# A nanobody at the surface of a PqqD family protein

The starting design was a nanobody (VHH) of 122 residues, modelled against a PqqD family protein from Eubacteriales. All structures and binding effects described here are computed estimates that only experiments could confirm. Residues are numbered sequentially along each chain, not by an antibody scheme.

Target: MKIKEGYVLRQVASHWVVLPVGSSCADFNGMLSLNDSGVLLFKALEKGSDRDALADILTAEYDVEREQALADVDEFLDVLVKAGCIAE

Starting nanobody: QVQLQESGGGSVQPGGSLTLSCAASGYTGSIRISGWFRQAPGKENEGVAAIRIRFGFTTYADSVKGRFTISRDNAKDTVYLRMNSLKPEDTAIYYCASTRSTGGLDEDADYWGQGTQVTVSS

Computed backbone of the complex, before any changes:
């Protein structure tokens, strides 16, 4: 799984947002806000990743059991798929 | 087993600002999505804004995009709704809500506050 071409991660003030290519930071329609853990997974998906690799990132960086990390990854991916950000 | 307590409601003139707070207490570790609904007189309950706790994703009703900002203080289990550029149409009782589900925040939410009145009048 990989982030579709045409989406970029930008820092706006003190938080991060995902923007379509050709949009400026001033256009907030269609943006996704992310906290630090969301940014960590998004950056891995920019390079290409999978469910298990994303869960490994969470268990390495946070005090979370792997079963919970997999559930968290499923939530993260579902949001991005529904937003149309994921390439097959 | 989770209690939600709203504060920060009141009366303002058009163009004014208010910040609502929703403090969660009790068994809060199970909450996945928190947010705000509102009900104006004679209207249906309307979703306003929601935040997904784990990764910080936010969503907004079209009528409030660009004017309202939802945020969360993880240390305090408190969710905020900063409302700028308020209009008379924003007049409503605002309800904090939260759910243990990852599917979305809707009228079947697990926990509800008692509501706080926001009045915007010229």
């Amino acid at each position: 799984m990989k982030i579709k071409e045409g989406y970029v991660l930008r820092q706006v003030a003190s938080h991060w947002v995902v923007l379509p290519v050709g949009s400026s930071c001033a256009d907030f329609n269609g943006m996704l806000s992310l906290n630090d853990s969301g940014v960590l997974l998004f950056k891995a998906l920019e390079k290409g990743s999978d469910r298990d690799a994303l869960a490994d990132i969470l268990t390495a960086e946070y005090d979370v059991e792997r079963e919970q990390a997999l559930a968290d990854v499923d939530e993260f991916l579902d949001v991005l798929v529904k937003a149309g950000c994921i390439a097959e | 087993q989770v209690q939600l307590q709203e504060s920060g409601g009141g009366s303002v003139q058009p163009g004014g600002s208010l910040t609502l707070s929703c403090a969660a207490s009790g068994y809060t570790g199970s909450i996945r999505i928190s947010g705000w609904f509102r009900q104006a007189p004679g209207k249906e309950n309307e979703g306003v804004a929601a935040i997904r706790i784990r990764f910080g994703f936010t969503t907004y009703a079209d009528s409030v995009k660009g004017r309202f900002t939802i945020s969360r203080d993880n240390a305090k289990d408190t969710v905020y709704l900063r409302m700028n550029s308020l209009k008379p149409e924003d007049t409503a009782i605002y309800y904090c809500a939260s759910t243990r589900s990852t599917g979305g925040l809707d009228e079947d939410a697990d926990y509800w506050g008692q509501g706080t009145q926001v009045t915007v009048s010229s």

The nanobody sat where a target loop meets neighbouring helices, making most of its contacts through CDR2. Its Phe55 and Phe57 lay against largely hydrophobic surface, while its Arg54 and Thr58 hydrogen-bonded in and beside the loop. Arg32 in CDR1, along with Arg52 and Arg54, formed salt bridges to an acidic patch made by the target's Asp72 and Glu75. Thr102 in CDR3 also rested on Glu75.

## CDR2 and its CDR1 neighbour

The first mutant was F55L+T58Y. The nanobody's Phe55 had packed against the target's Ser37, Gly38, Leu41, Leu58, Asp72 and Phe76, with a main-chain hydrogen bond to Asn35, and Thr58 had hydrogen-bonded to Ser33. The pair was strongly disfavored by the calculation, which found no reliable binding pose. Leucine may have underfilled the pocket, or tyrosine may have crowded the loop.

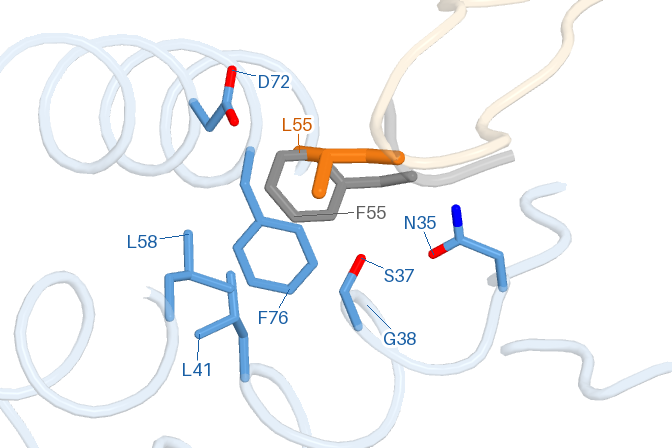
F55L beside target Asn35, Leu41 and Phe76, with the old side chain gray, the new one orange and target residues blue. Dashes in these pictures mark polar contacts in a single prediction; the text goes by what most predictions agree on, which may be fewer bonds.

G56A added a methyl group to a CDR2 glycine that only grazed the target's Ser33, Leu34 and Asn35. It was predicted to impair binding severely. Ala56 made a backbone hydrogen bond to Ser33, and the nanobody's Lys65 reached target Asn29, but Arg54 lost its backbone bond to Ser37 and Phe55 lost touch with Leu58. Glycine may permit a backbone shape that seats these neighbours.

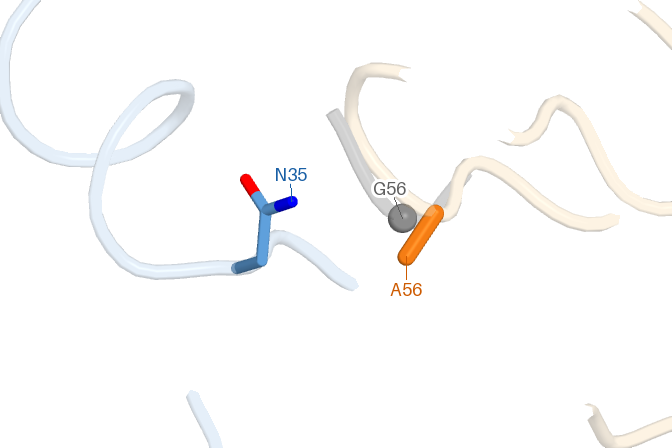
G56A near target Asn35.

R32Q+F55Y removed the charge that paired with the target's Asp72 and Glu75 and added a hydroxyl to the ring lying against Leu41 and Phe76. This mutant was expected to be a much weaker binder. It had no dependable pose, and either substitution could have been responsible.

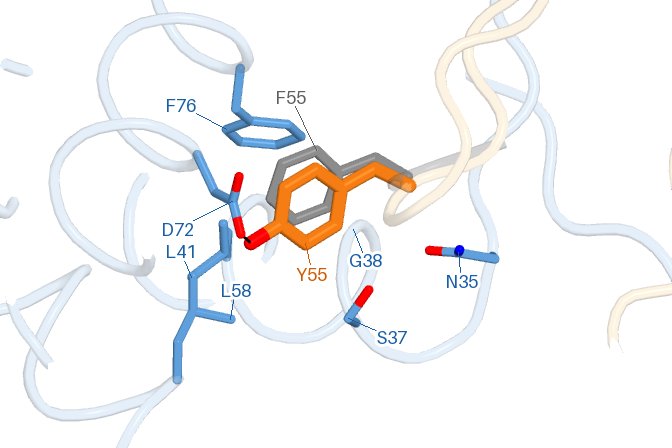
F55Y among target Gly38, Leu41, Leu58 and Phe76.

R32S changed only the CDR1 arginine that bridged to the target's Asp72 and Glu75. The calculation disfavored it heavily. Ser32 kept no stable contact with the target, suggesting that this position needs length and positive charge to engage the acidic patch.

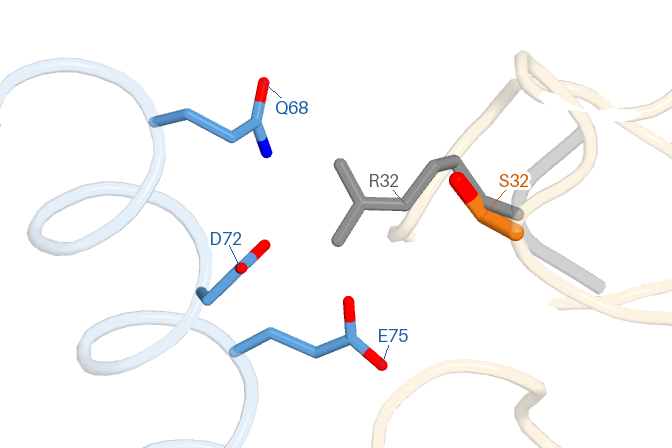
R32S opposite target Gln68, Asp72 and Glu75.

G56T+T58L replaced both the glycine skimming the target loop and the threonine bonded to its Ser33. The combination was predicted to be deleterious. Leu58 packed on the target's Met31 and made a main-chain bond to it, while Thr56 hardly met the loop. As with G56A, the Arg54 backbone bond to Ser37 and the Phe55 contact with target Leu58 disappeared, and Phe57 also left Leu80. Threonine is larger than alanine, yet this pair fared less badly, so bulk at 56 is unlikely to be the whole explanation.

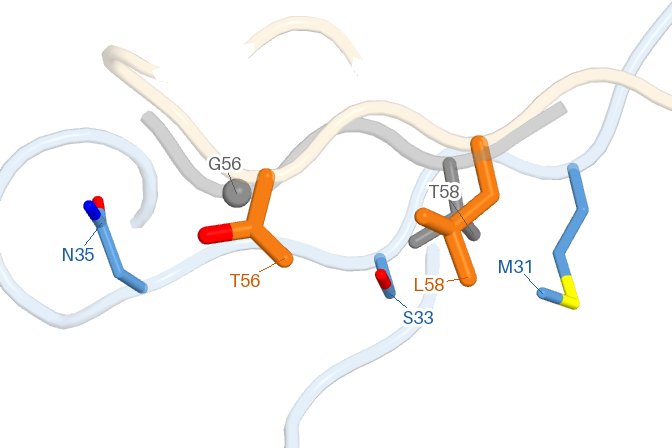
G56T+T58L along target Met31, Ser33 and Asn35.

G56Y+F57M altered the same glycine together with Phe57, which had covered the target's Leu32, Leu34, Phe76, Val79 and Leu80. A large loss of binding was predicted, and no convincing pose emerged. The earlier mutants cast suspicion on losing glycine, although the effect of methionine could not be separated.

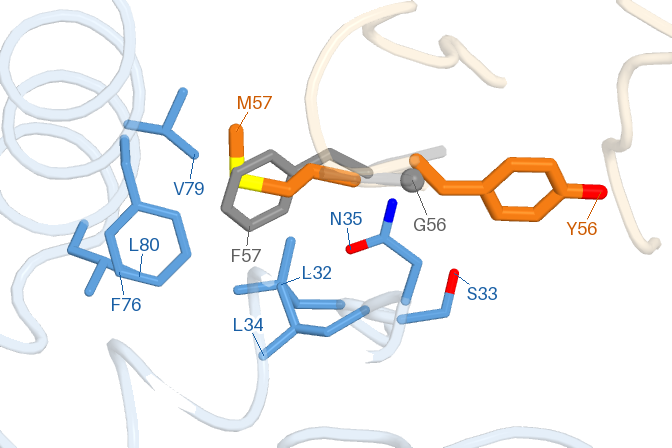
G56Y+F57M beside target Leu32, Leu34, Asn35 and Phe76.

F55Y then appeared alone, at the ring enclosed by the target's Gly38, Leu41, Leu58 and Phe76. It was predicted to be highly deleterious, with no trustworthy pose. The pocket probably has neither room nor a hydrogen-bond partner for the extra hydroxyl. The starting nanobody remained the best design so far.

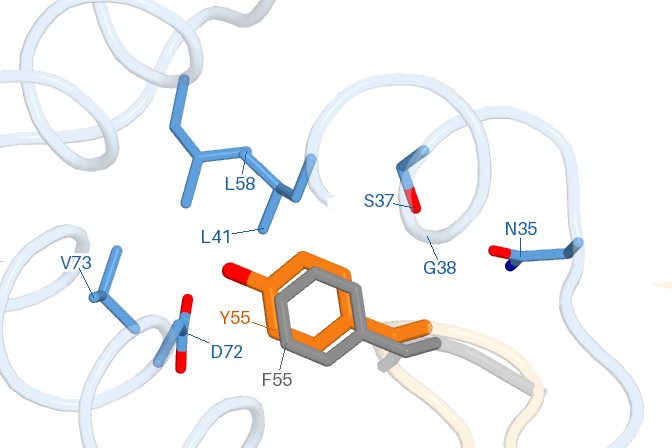
F55Y near target Leu41, Leu58, Asp72 and Val73.

## Around the target's Glu75

R52Y+F57M changed two CDR2 residues. Arg52 had formed a salt bridge with the target's Glu75 and touched Val79, while Phe57 had lain on the hydrophobic patch around Leu34 and Phe76. The pair was predicted to improve binding and became the best design so far.

Tyr52 packed on Glu75 and Val79, and Met57 kept most of the old ring's contacts, trading Leu80 for Glu75. The nanobody's Thr58 gained a hydrogen bond to the backbone of target Met31, and framework Tyr60 met target Gly30. Flexible methionine and a broad tyrosine ring may have let CDR2 settle closer to the loop, though neither can take the credit alone.

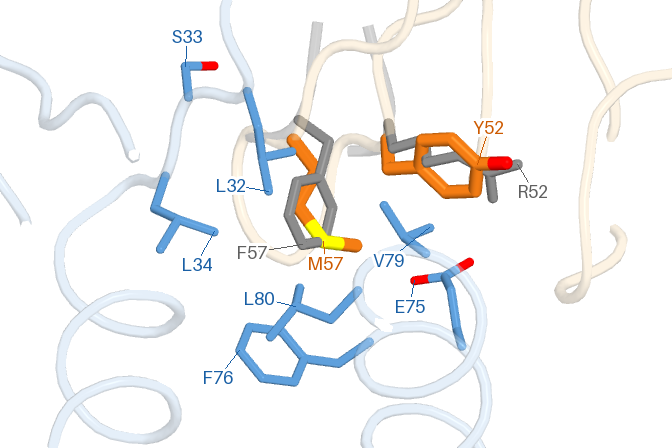
R52Y+F57M against target Leu32, Leu34, Glu75, Phe76 and Val79.

G103K, made on that design, replaced a CDR3 glycine that just brushed the target's Glu75 and Asp78. The calculation favored it, and it was carried forward. Lys103 made no persistent target contact, so the contacts do not explain the gain. Long-range attraction to the acidic surface is one possibility.

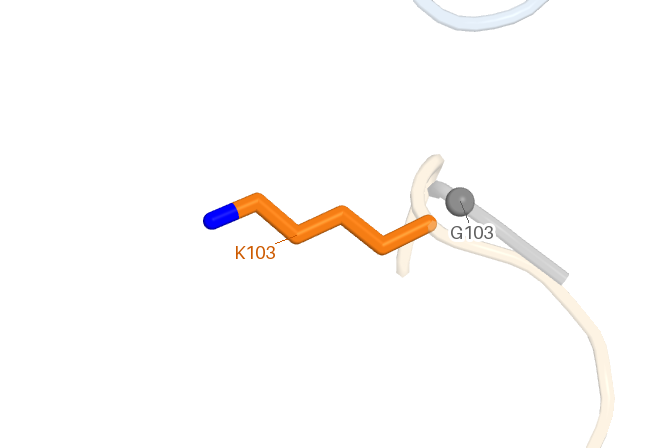
G103K, with no target residue close enough to be drawn.

Next door, T102Q lengthened a side chain that had touched only the target's Glu75. This was predicted to be beneficial, and the mutant became the best design so far. Gln102 hydrogen-bonded to Gln68 and Asp72 and packed on Ala71 and Glu75, probably because its amide could reach partners that threonine could not. The nanobody's Thr58 gained a bond to the Ser33 backbone, while Arg32 gave up its salt bridge to Glu75.

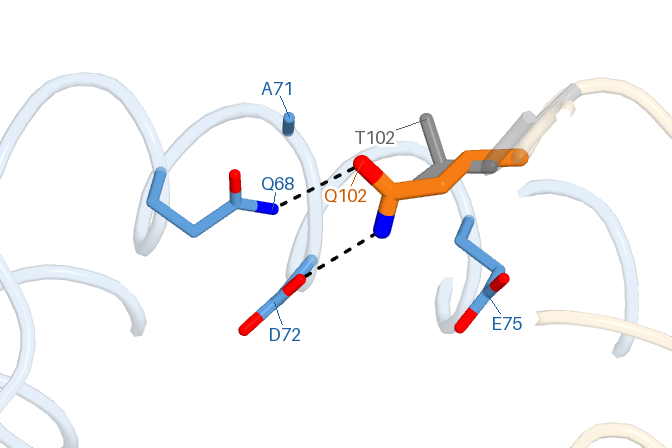
T102Q beside target Gln68, Ala71, Asp72 and Glu75.

Y52R+Q102T restored two starting residues, removing the tyrosine on the target's Glu75 and Val79 and the glutamine bonded to Gln68 and Asp72. The result was expected to be a far weaker binder than the best design so far. Both Arg52 and Arg32 regained salt bridges to Glu75, but Gln102's hydrogen bonds were gone, as were the Met57 contact with Glu75 and the Thr58 bond to the Ser33 backbone. Pairing charges with Glu75 apparently could not make up for those losses.

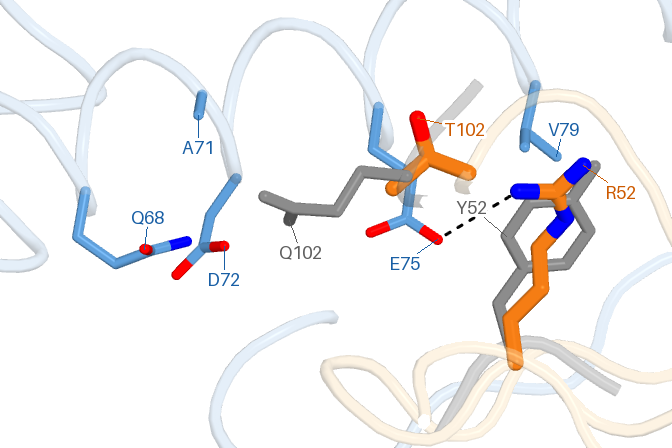
Y52R+Q102T near target Gln68, Asp72, Glu75 and Val79.

## The hydrophobic patch and pocket

The best design so far still carried R52Y+F57M+T102Q+G103K. On it, M57Y replaced the methionine lying across the target's Leu32, Leu34, Glu75, Phe76 and Val79. The substitution was predicted to impair binding greatly and left no credible pose. Phenylalanine had fitted here in the starting design, so the trouble may have been the hydroxyl, or a rigid ring beside Tyr52.

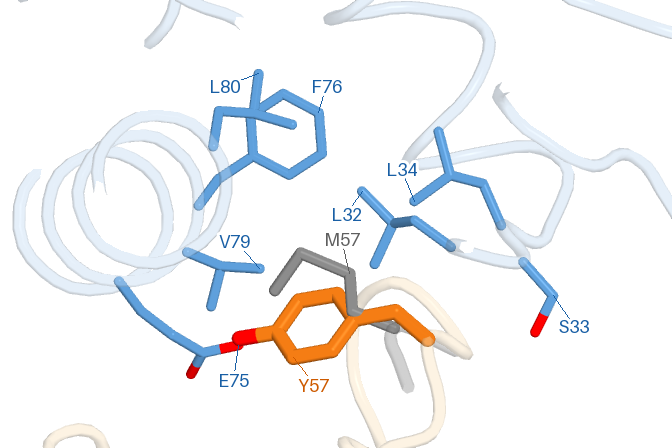
M57Y over target Leu32, Leu34, Phe76 and Val79.

Y52G+F55I removed the nanobody's ring on target Glu75 and Val79 and put a branched side chain in the pocket by Leu41 and Phe76. The calculation strongly disfavored this mutant and could not place it with confidence. Both substitutions plausibly cost packing surface, in unknown shares.

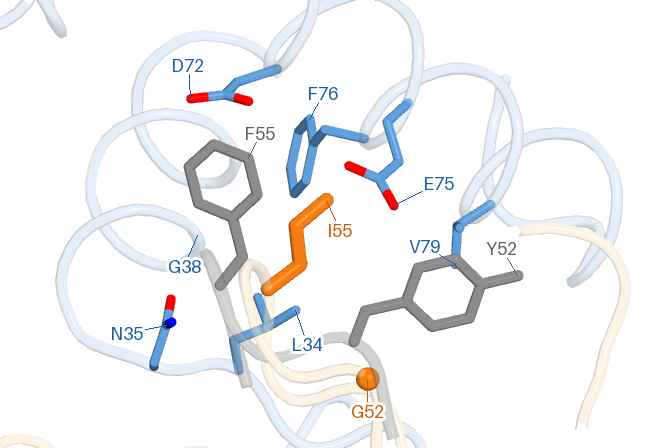
Y52G+F55I near target Gly38, Glu75, Phe76 and Val79.

M57W put the largest aromatic side chain where methionine had spanned the target's Leu32, Leu34, Phe76 and Val79. It was predicted to be markedly deleterious, again without a reliable pose. Together with M57Y, this suggested little tolerance for anything larger than phenylalanine.

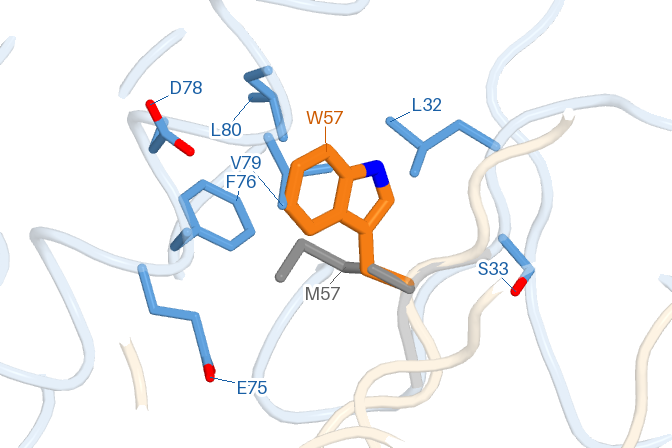
M57W laid onto the earlier design's pose, near target Leu32, Phe76, Val79 and Leu80.

F55Q offered a flexible amide in place of the ring packed against the target's Leu41, Leu58 and Phe76. A much weaker binder was expected, and no pose was well supported. Burying a polar group among these greasy side chains is probably costly.

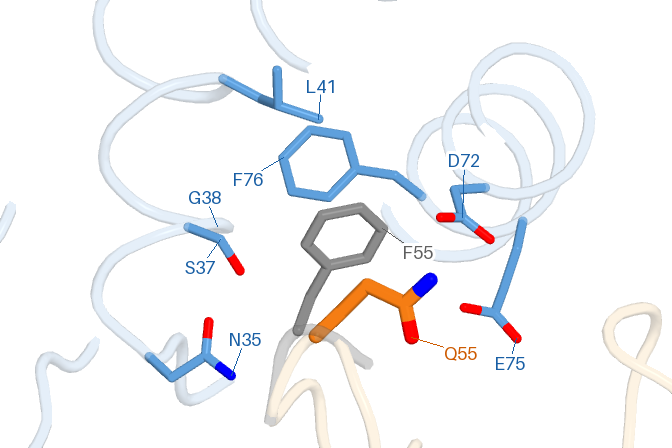
F55Q laid onto the earlier design's pose, near target Gly38, Leu41 and Phe76.

F55T put a short, branched alcohol into the same target pocket around Gly38, Leu41 and Phe76. This too was heavily disfavored by the calculation and lacked a convincing pose. Threonine likely left much of the space empty while adding unwanted polarity.

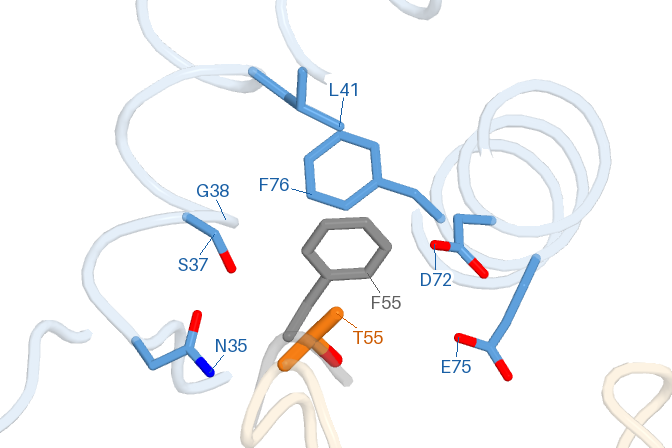
F55T laid onto the earlier design's pose, near target Gly38, Leu41 and Phe76.

## The whole interface

The best design overall was R52Y+F57M+T102Q+G103K. It was expected to be a much stronger binder than the start, and its interface was predicted with confidence.

Final nanobody: QVQLQESGGGSVQPGGSLTLSCAASGYTGSIRISGWFRQAPGKENEGVAAIYIRFGMTTYADSVKGRFTISRDNAKDTVYLRMNSLKPEDTAIYYCASTRSQKGLDEDADYWGQGTQVTVSS

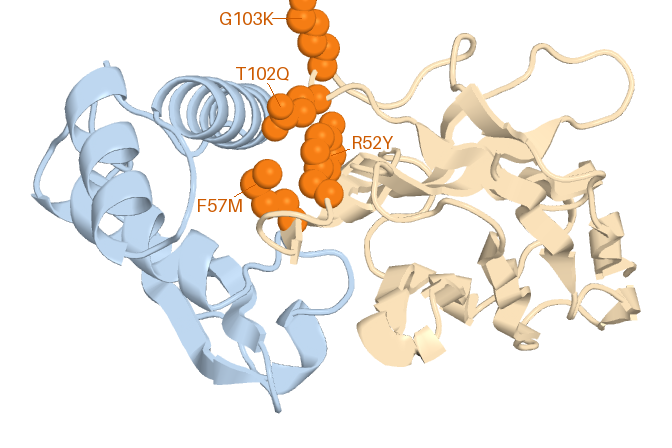
The final complex, with the target pale blue, the nanobody pale orange and side chains that differ from the start as orange spheres.

Against this target, the predictions favor a CDR2 anchored by Phe55 in the pocket lined by the target's Gly38, Leu41, Leu58 and Phe76. Every mutant with a smaller, branched, polar or hydroxyl-bearing replacement was strongly disfavored. They also favor glycine at nanobody position 56, which in the final model bonded through its backbone to target Ser33. Position 57 suits a moderate hydrophobic side chain, best seen as Met57 paired with Tyr52 over the target's Glu75 and Val79. Tyrosine and tryptophan are to be avoided at 57.

Around that core, the favored design keeps Thr58 for hydrogen bonds to the target loop, and directs Arg32, Arg54 and Gln102 at the target's Asp72, although Arg54 was never varied. Lys103 is favored for reasons that remain unclear. The predictions argue against shortening Arg32, and against giving up close packing and well-placed hydrogen bonds merely to add salt bridges to the target's Glu75.